Substitutions in a nanobody against a DUF3343 domain-containing protein

The target is a DUF3343 domain-containing protein from Intestinibacter.

Target sequence: MNEMYIISFNSTHQAIKCDKVFGKNEMDYAVLPTPREITQSCGISIKFSIENIDNVKEIIDENQIEYKGMYKIFKQDGKKQVEEIN

Starting nanobody, numbered sequentially like the target: EVQLVESGGGLVQPGGSLRLSCAASGYTDSIYLTGWYRQAPGKGREFVAAILRRGTIVYADSVKGRFTISRDNSKNTVYLQMNSLRAEDTAVYYCAAFLDDEKYTDYWGQGTQVTVSS

Computed backbone of the complex, before any changes:
């Protein structure tokens, strides 16, 4: 299984804002459920490509999107692992 | 303003099915996301499933494959079909509508009780 990268949010409103902004900017992204390992979240996350992380961060800052964190999701020894990045 | 009314809750045996309905009225054209959330006694509110205006559907991992969210725009109603119910699905289920406005307004229904018990 390949790795993936997501943005998680504390509120559904911020996840919606991110979806709206990323869609408007024609970003390469997808809306996904938040992994169970990330607690205290709204349950909705945004998947992005790691090669675009600088642009992702720039757009988030420009639009004042509040997020919980950015995470790398991968499998190690058959178990899902979640690692916060930056 | 938006009003949400949930229905369809009840008592069911493990392995059973229920269908929840969330009927919306008022200024429903502004709804960006309609979602189902649940809260068991003594626990925080948990995301279950959502459908966005553009049709994208998201499920929590705990319900994926067992629950199906759908929408009938002609009735302004969102449904949650719950199959293969388990005791851990016991909760009050809330419908929520999140608007696409500058204030990011949200509305919540009254909740409907789902009890899974043998």

All structures and binding changes here come from computer predictions, not measurements.

The first variant carries D106S in CDR3, where Asp106 packs against the target's His13 and hydrogen-bonds to it. The substitution is predicted to be helpful, and the variant becomes the reference. Ser106 only grazes His13, while the binder's Tyr32 gains contact with target Lys20. Perhaps keeping a carboxylate here costs more in lost hydration than its hydrogen bond repays.

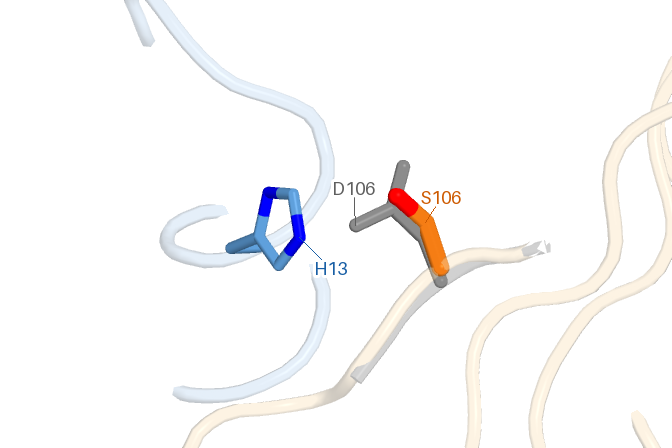
D106S beside target His13, with the old side chain gray, the new one orange and target residues blue. Only one of the repeated predictions is pictured each time, with dashes for its possible hydrogen bonds; some don't hold up in repeat predictions, and the text doesn't count them.

V58T alters a CDR2 valine that rests on the target's Val31 and Pro33. The modelled interface deteriorates sharply, and the nanobody can no longer be placed with confidence. Threonine has nearly the shape of valine, so the likely problem is its hydroxyl facing a nonpolar patch.

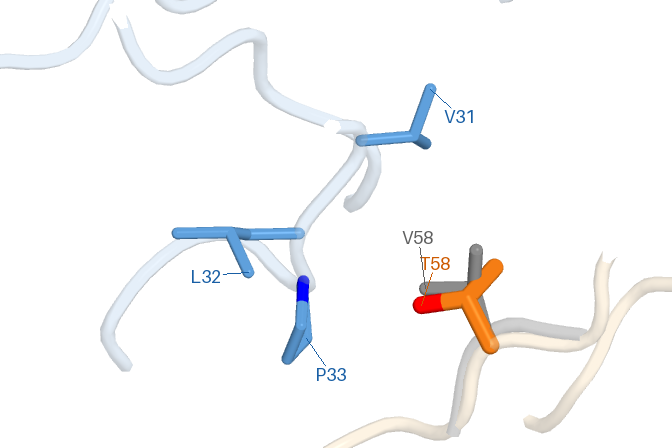
V58T laid onto the reference pose, near target Val31, Leu32 and Pro33.

In CDR3, Y104E replaces a tyrosine that packs on target His13 and Lys17 and makes a backbone hydrogen bond to His13. This is predicted to be very helpful and gives a new reference. Glu104 keeps the His13 contacts, gives up Lys17 and hydrogen-bonds to target Gln14, a polar pairing that plausibly suits this site better than a ring. The binder's Tyr37 loses its hydrogen bond to target Thr12.

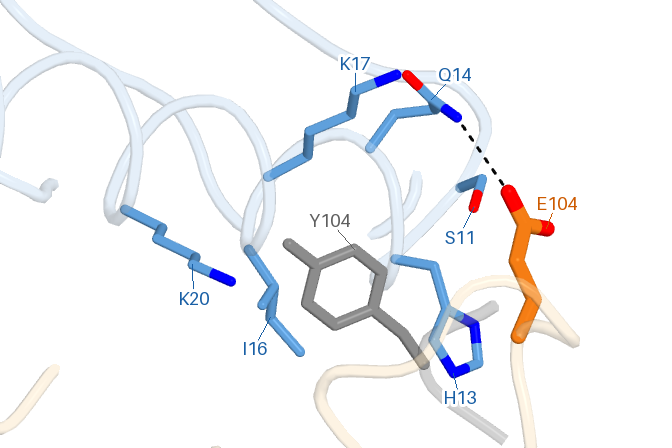
Y104E with target Ser11, His13, Gln14, Ile16, Lys17 and Lys20.

The next variant combines V58L, E104G and S106T. In the reference, Val58 touches target Val31, Leu32 and Pro33, Glu104 bonds to His13 and Gln14, and Ser106 skims His13. Together the substitutions are predicted to be very harmful. Leu58 trades Pro33 for Ile44, Gly104 loses the hydrogen bonds, and Thr106 makes no lasting contact. Removing the glutamate is a plausible cause, though its share cannot be separated.

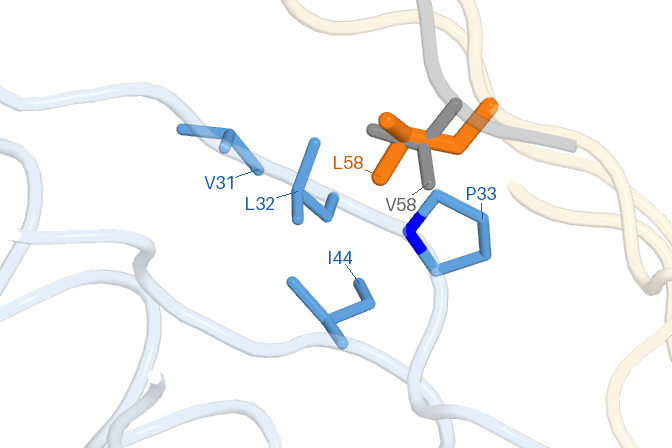
V58L with target Val31, Leu32, Pro33 and Ile44.

F98N removes a CDR3 ring that lies against Thr12, His13 and Ile16 on the target's helix. The modelled interface deteriorates. Asn98 still reaches Thr12 and Ile16 but loses His13, suggesting that a small amide covers this surface less well than a broad hydrophobic ring.

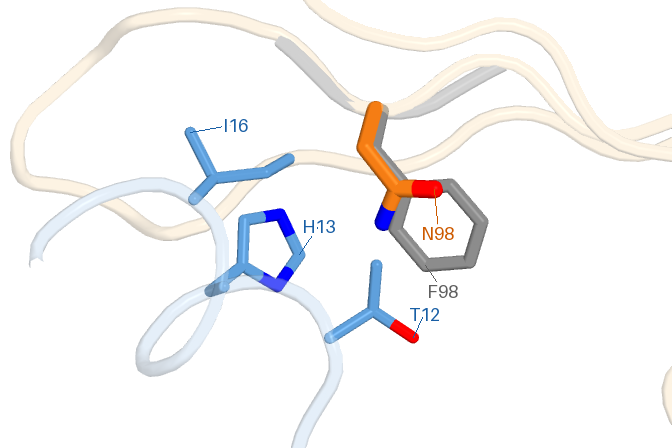
F98N with target Thr12, His13 and Ile16.

S106T is now tried alone, at a serine that hardly reaches target His13. It is predicted to be harmless but no help, so serine stays. Thr106 forms a hydrogen bond to His13, which again suggests that such a bond from this position is worth little.

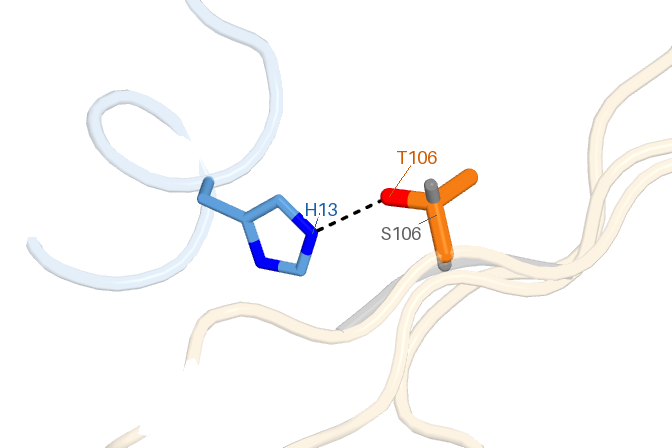
S106T beside target His13.

Next door, T105D changes a residue that hydrogen-bonds to target His13 through the backbone. The modelled interface is essentially unchanged, and the reference keeps threonine. Asp105 makes the same bond, which probably explains the tolerance, since a backbone contact can survive a change of side chain.

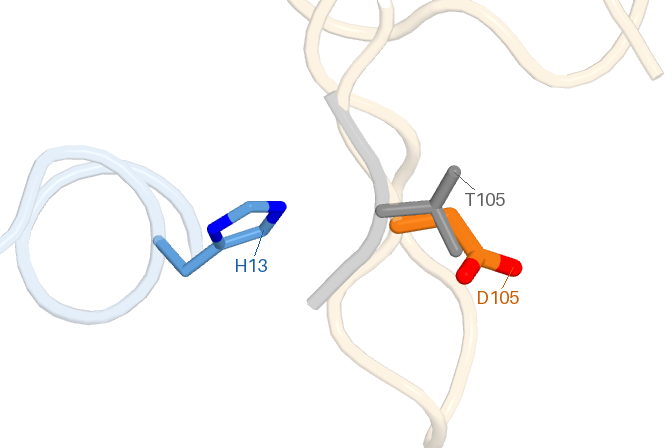
T105D beside target His13.

V58L on its own lengthens the side chain that sits on target Val31, Leu32 and Pro33. The substitution is predicted to be harmful. Leu58 reaches Ile44 but leaves Pro33, and other binder contacts vanish: Leu33 with target Thr12, Thr56 with Val31, and the salt bridge from Asp61 to Lys80. In this setting, the longer residue seems to shift how the nanobody sits.

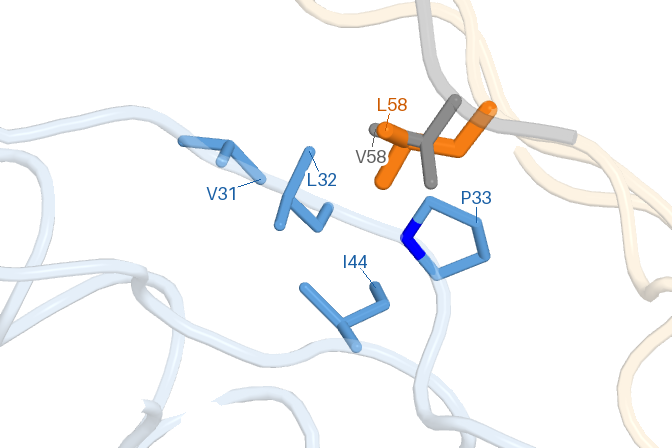
V58L alone, with target Val31, Leu32, Pro33 and Ile44.

F98D puts an acid in place of the ring covering target Thr12, His13 and Ile16. Here the modelled interface deteriorates. Asp98 retains Thr12 and His13 but lets go of Ile16. As with asparagine, a short polar side chain appears to be a poor substitute for hydrophobic bulk.

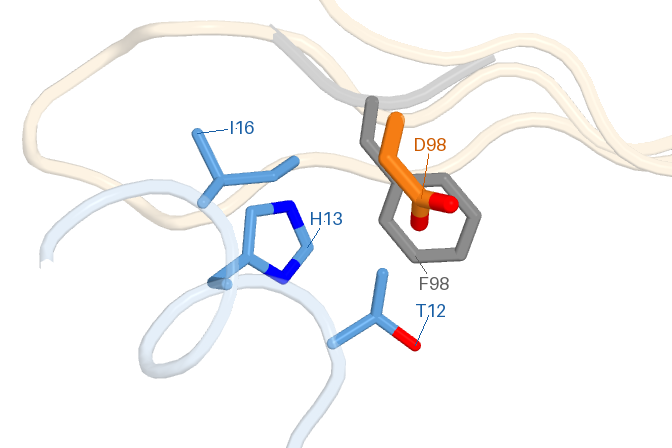
F98D with target Thr12, His13 and Ile16.

In CDR1, Y32S replaces a tyrosine that packs on target Ile16, Asp19 and Lys20 and hydrogen-bonds to Asp19. The change is predicted to be harmful. Ser32 touches only Ile16, and the binder's Asp61 loses its salt bridge. Serine has a hydroxyl too, but is apparently too short to deliver it to Asp19.

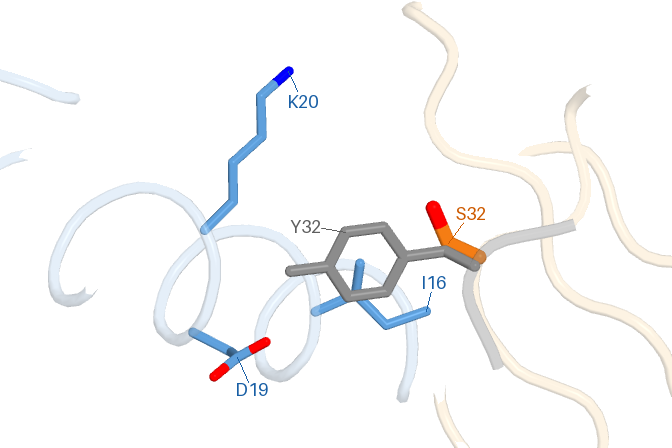
Y32S with target Ile16, Asp19 and Lys20.

Another variant joins V58L and Y59P in CDR2 with D100L in CDR3. Beforehand, Val58 covers target Val31, Leu32 and Pro33, Tyr59 brushes Pro33, and Asp100 forms a salt bridge with Lys20. The modelled interface improves, and all three substitutions enter the reference. Leu58 now reaches Ile44 without leaving Pro33, while Pro59 remains marginal. Leu100 lies against Ile16, Lys17 and Lys20, probably exploiting the nonpolar stems of the lysines. Nearby, the binder's Leu33 gains target Ile44, Leu52 gains Val31 and Asp61 bonds to the backbone of Arg36, though Phe98 loses Ile16. Since V58L alone is predicted to be harmful, the benefit presumably depends on one or both companions.

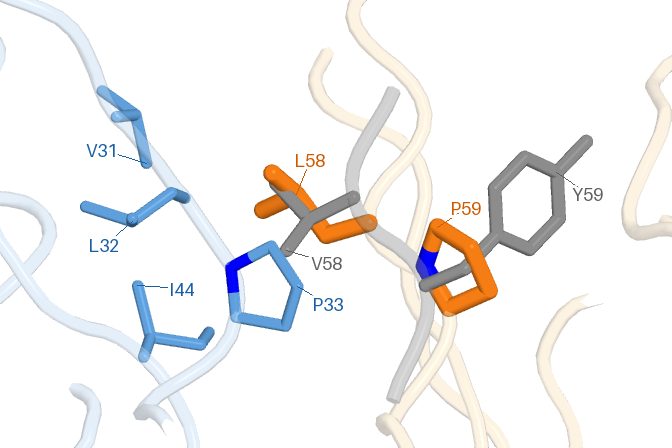
V58L and Y59P with target Val31, Leu32, Pro33 and Ile44.

F98Q, L99E and S106T all fall in CDR3. Phe98 packs on target Thr12 and His13, Leu99 lightly touches His13 and Ile16, and Ser106 grazes His13. The combination is predicted to be severely harmful, and no reliable binding arrangement emerges. Losing the ring fits the earlier results at position 98, but the new charge at 99 could also contribute.

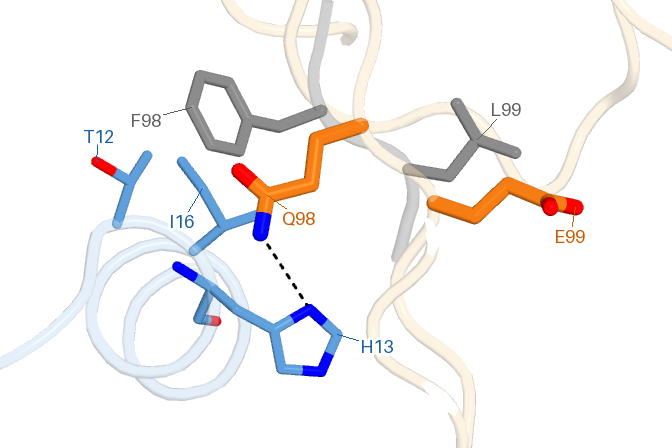
F98Q and L99E with target Thr12, His13 and Ile16.

L33F, R54N and L100V span all three CDRs. Leu33 contacts target Thr12, Ile16 and Ile44, Arg54 forms a salt bridge with Asp19, and Leu100 covers Ile16, Lys17 and Lys20. The modelled interface deteriorates greatly. Phe33 keeps the same partners, but Asn54 has no stable contact and Val100 loses Lys17. The missing salt bridge and reduced packing may both matter.

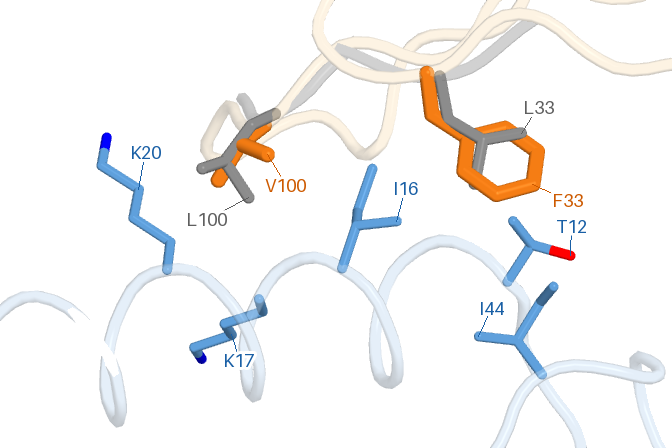
L33F and L100V with target Thr12, Ile16, Lys17, Lys20 and Ile44.

L58I moves the branch point of the side chain covering target Val31, Leu32, Pro33 and Ile44. It is predicted to be harmless, with no clear gain, so leucine remains. Ile58 misses Ile44, and the new contacts of binder Leu33, Leu52 and Asp61 disappear. Keeping aliphatic cover over the rest of the patch seems sufficient.

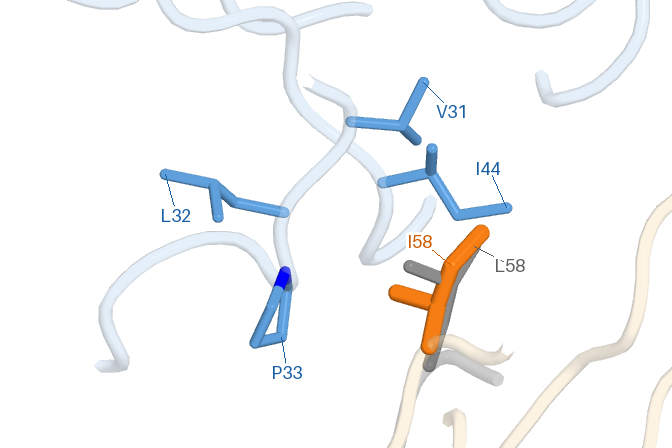
L58I with target Val31, Leu32, Pro33 and Ile44.

L33I, F98D and T105L come next. Leu33 sits on target Thr12, Ile16 and Ile44, Phe98 on Thr12 and His13, and Thr105 makes a backbone bond to His13. This variant is predicted to be very harmful. Ile33 preserves its contacts, but Asp98 keeps only Thr12, and the backbone bonds to His13 from binder positions 104 and 105 both go. CDR3 appears to loosen its hold on the histidine, although no single substitution can be assigned the whole loss.

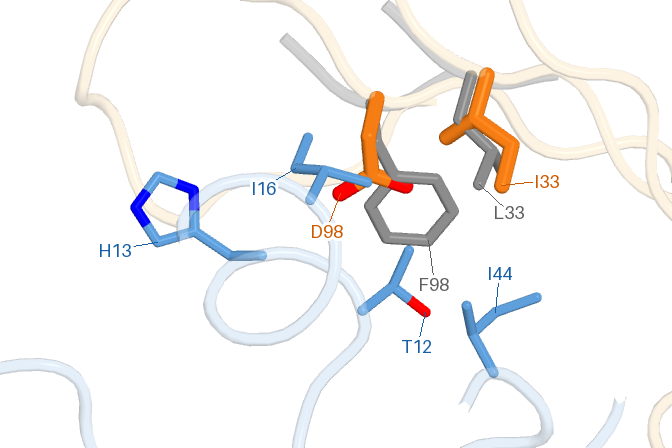
L33I and F98D with target Thr12, His13, Ile16 and Ile44.

Y32R, L33M and L58Y alter both sides of the interface. Tyr32 and Leu33 meet the target's helix around Ile16, with Tyr32 bonding to Asp19, while Leu58 covers the Val31 to Pro33 strand and Ile44. The modelled interface deteriorates badly, leaving no trustworthy placement. Losing the ring at 32 or crowding position 58 could be responsible, but there are no dependable contacts to judge by.

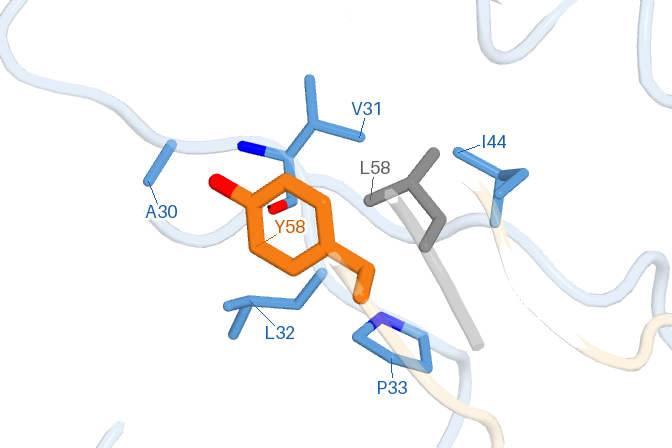
L58Y with target Ala30, Val31, Leu32, Pro33 and Ile44.

L52M, L58F and F98Q replace a leucine touching target Val31, the leucine covering that same strand, and the ring on Thr12 and His13. The set is predicted to be strongly harmful, and the nanobody's position is uncertain. An aromatic at 58 and glutamine at 98 have each appeared in another variant with this outcome, making them suspects, though neither is tested alone.

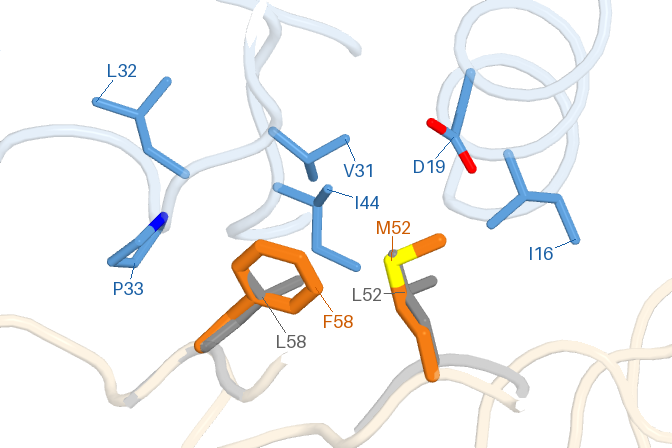
L58F and L52M laid onto the reference pose, with target Ile16, Asp19, Val31, Leu32, Pro33 and Ile44.

By itself, L33F enlarges the CDR1 residue that touches target Thr12, Ile16 and Ile44. The modelled interface deteriorates. Phe33 meets the same residues, but the binder's Leu52 loses target Val31 and its Arg53 comes close to the like-charged Lys20. The ring may be bulky enough to push its neighbors out of position.

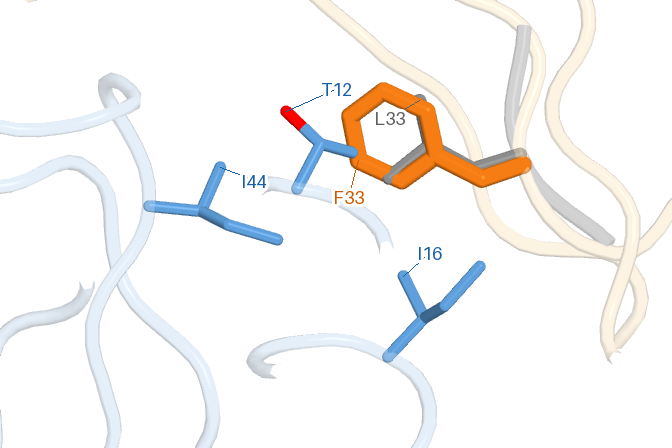
L33F with target Thr12, Ile16 and Ile44.

The best design overall carries V58L, Y59P, D100L, Y104E and D106S. Its interface is confidently modelled and is predicted to be greatly improved over the start.

Final sequence: EVQLVESGGGLVQPGGSLRLSCAASGYTDSIYLTGWYRQAPGKGREFVAAILRRGTILPADSVKGRFTISRDNSKNTVYLQMNSLRAEDTAVYYCAAFLLDEKETSYWGQGTQVTVSS

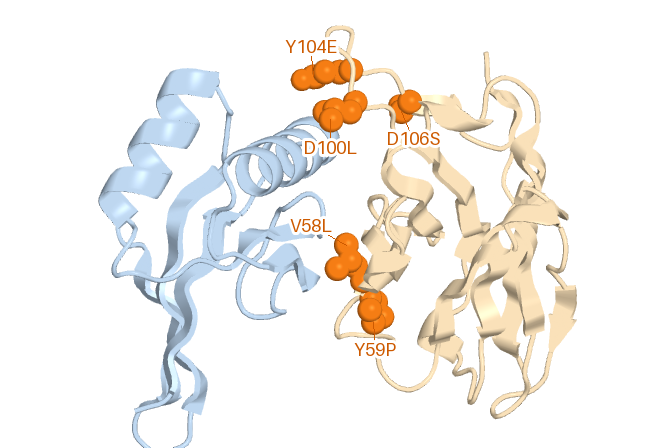
The final complex, with the target pale blue, the binder pale orange and side chains that differ from the start as orange spheres.

Against this target, the predictions favor hydrophobic packing flanked by well-placed polar contacts. Along the target's helix, they favor binder Phe98 on Thr12 and His13, Leu33 between Ile16 and the neighboring Ile44, and Tyr32 reaching Asp19. Glutamate at 104 suits His13 and Gln14, with a small neutral residue preferred at 106. The best design also keeps Arg54 paired with Asp19 and lays Leu100 against Lys17 and Lys20, though neither position is tested alone.

On the target's strands, the predictions favor an aliphatic residue at binder position 58 over Val31, Leu32 and Pro33, with leucine or isoleucine fitting once Pro59 and Leu100 are present. Binder Leu52 and framework Phe47 add packing on Val31 and Ile44, respectively. The predictions argue against threonine at 58, small polar residues at 98, serine at 32 and phenylalanine at 33, and less certainly against aromatics at 58.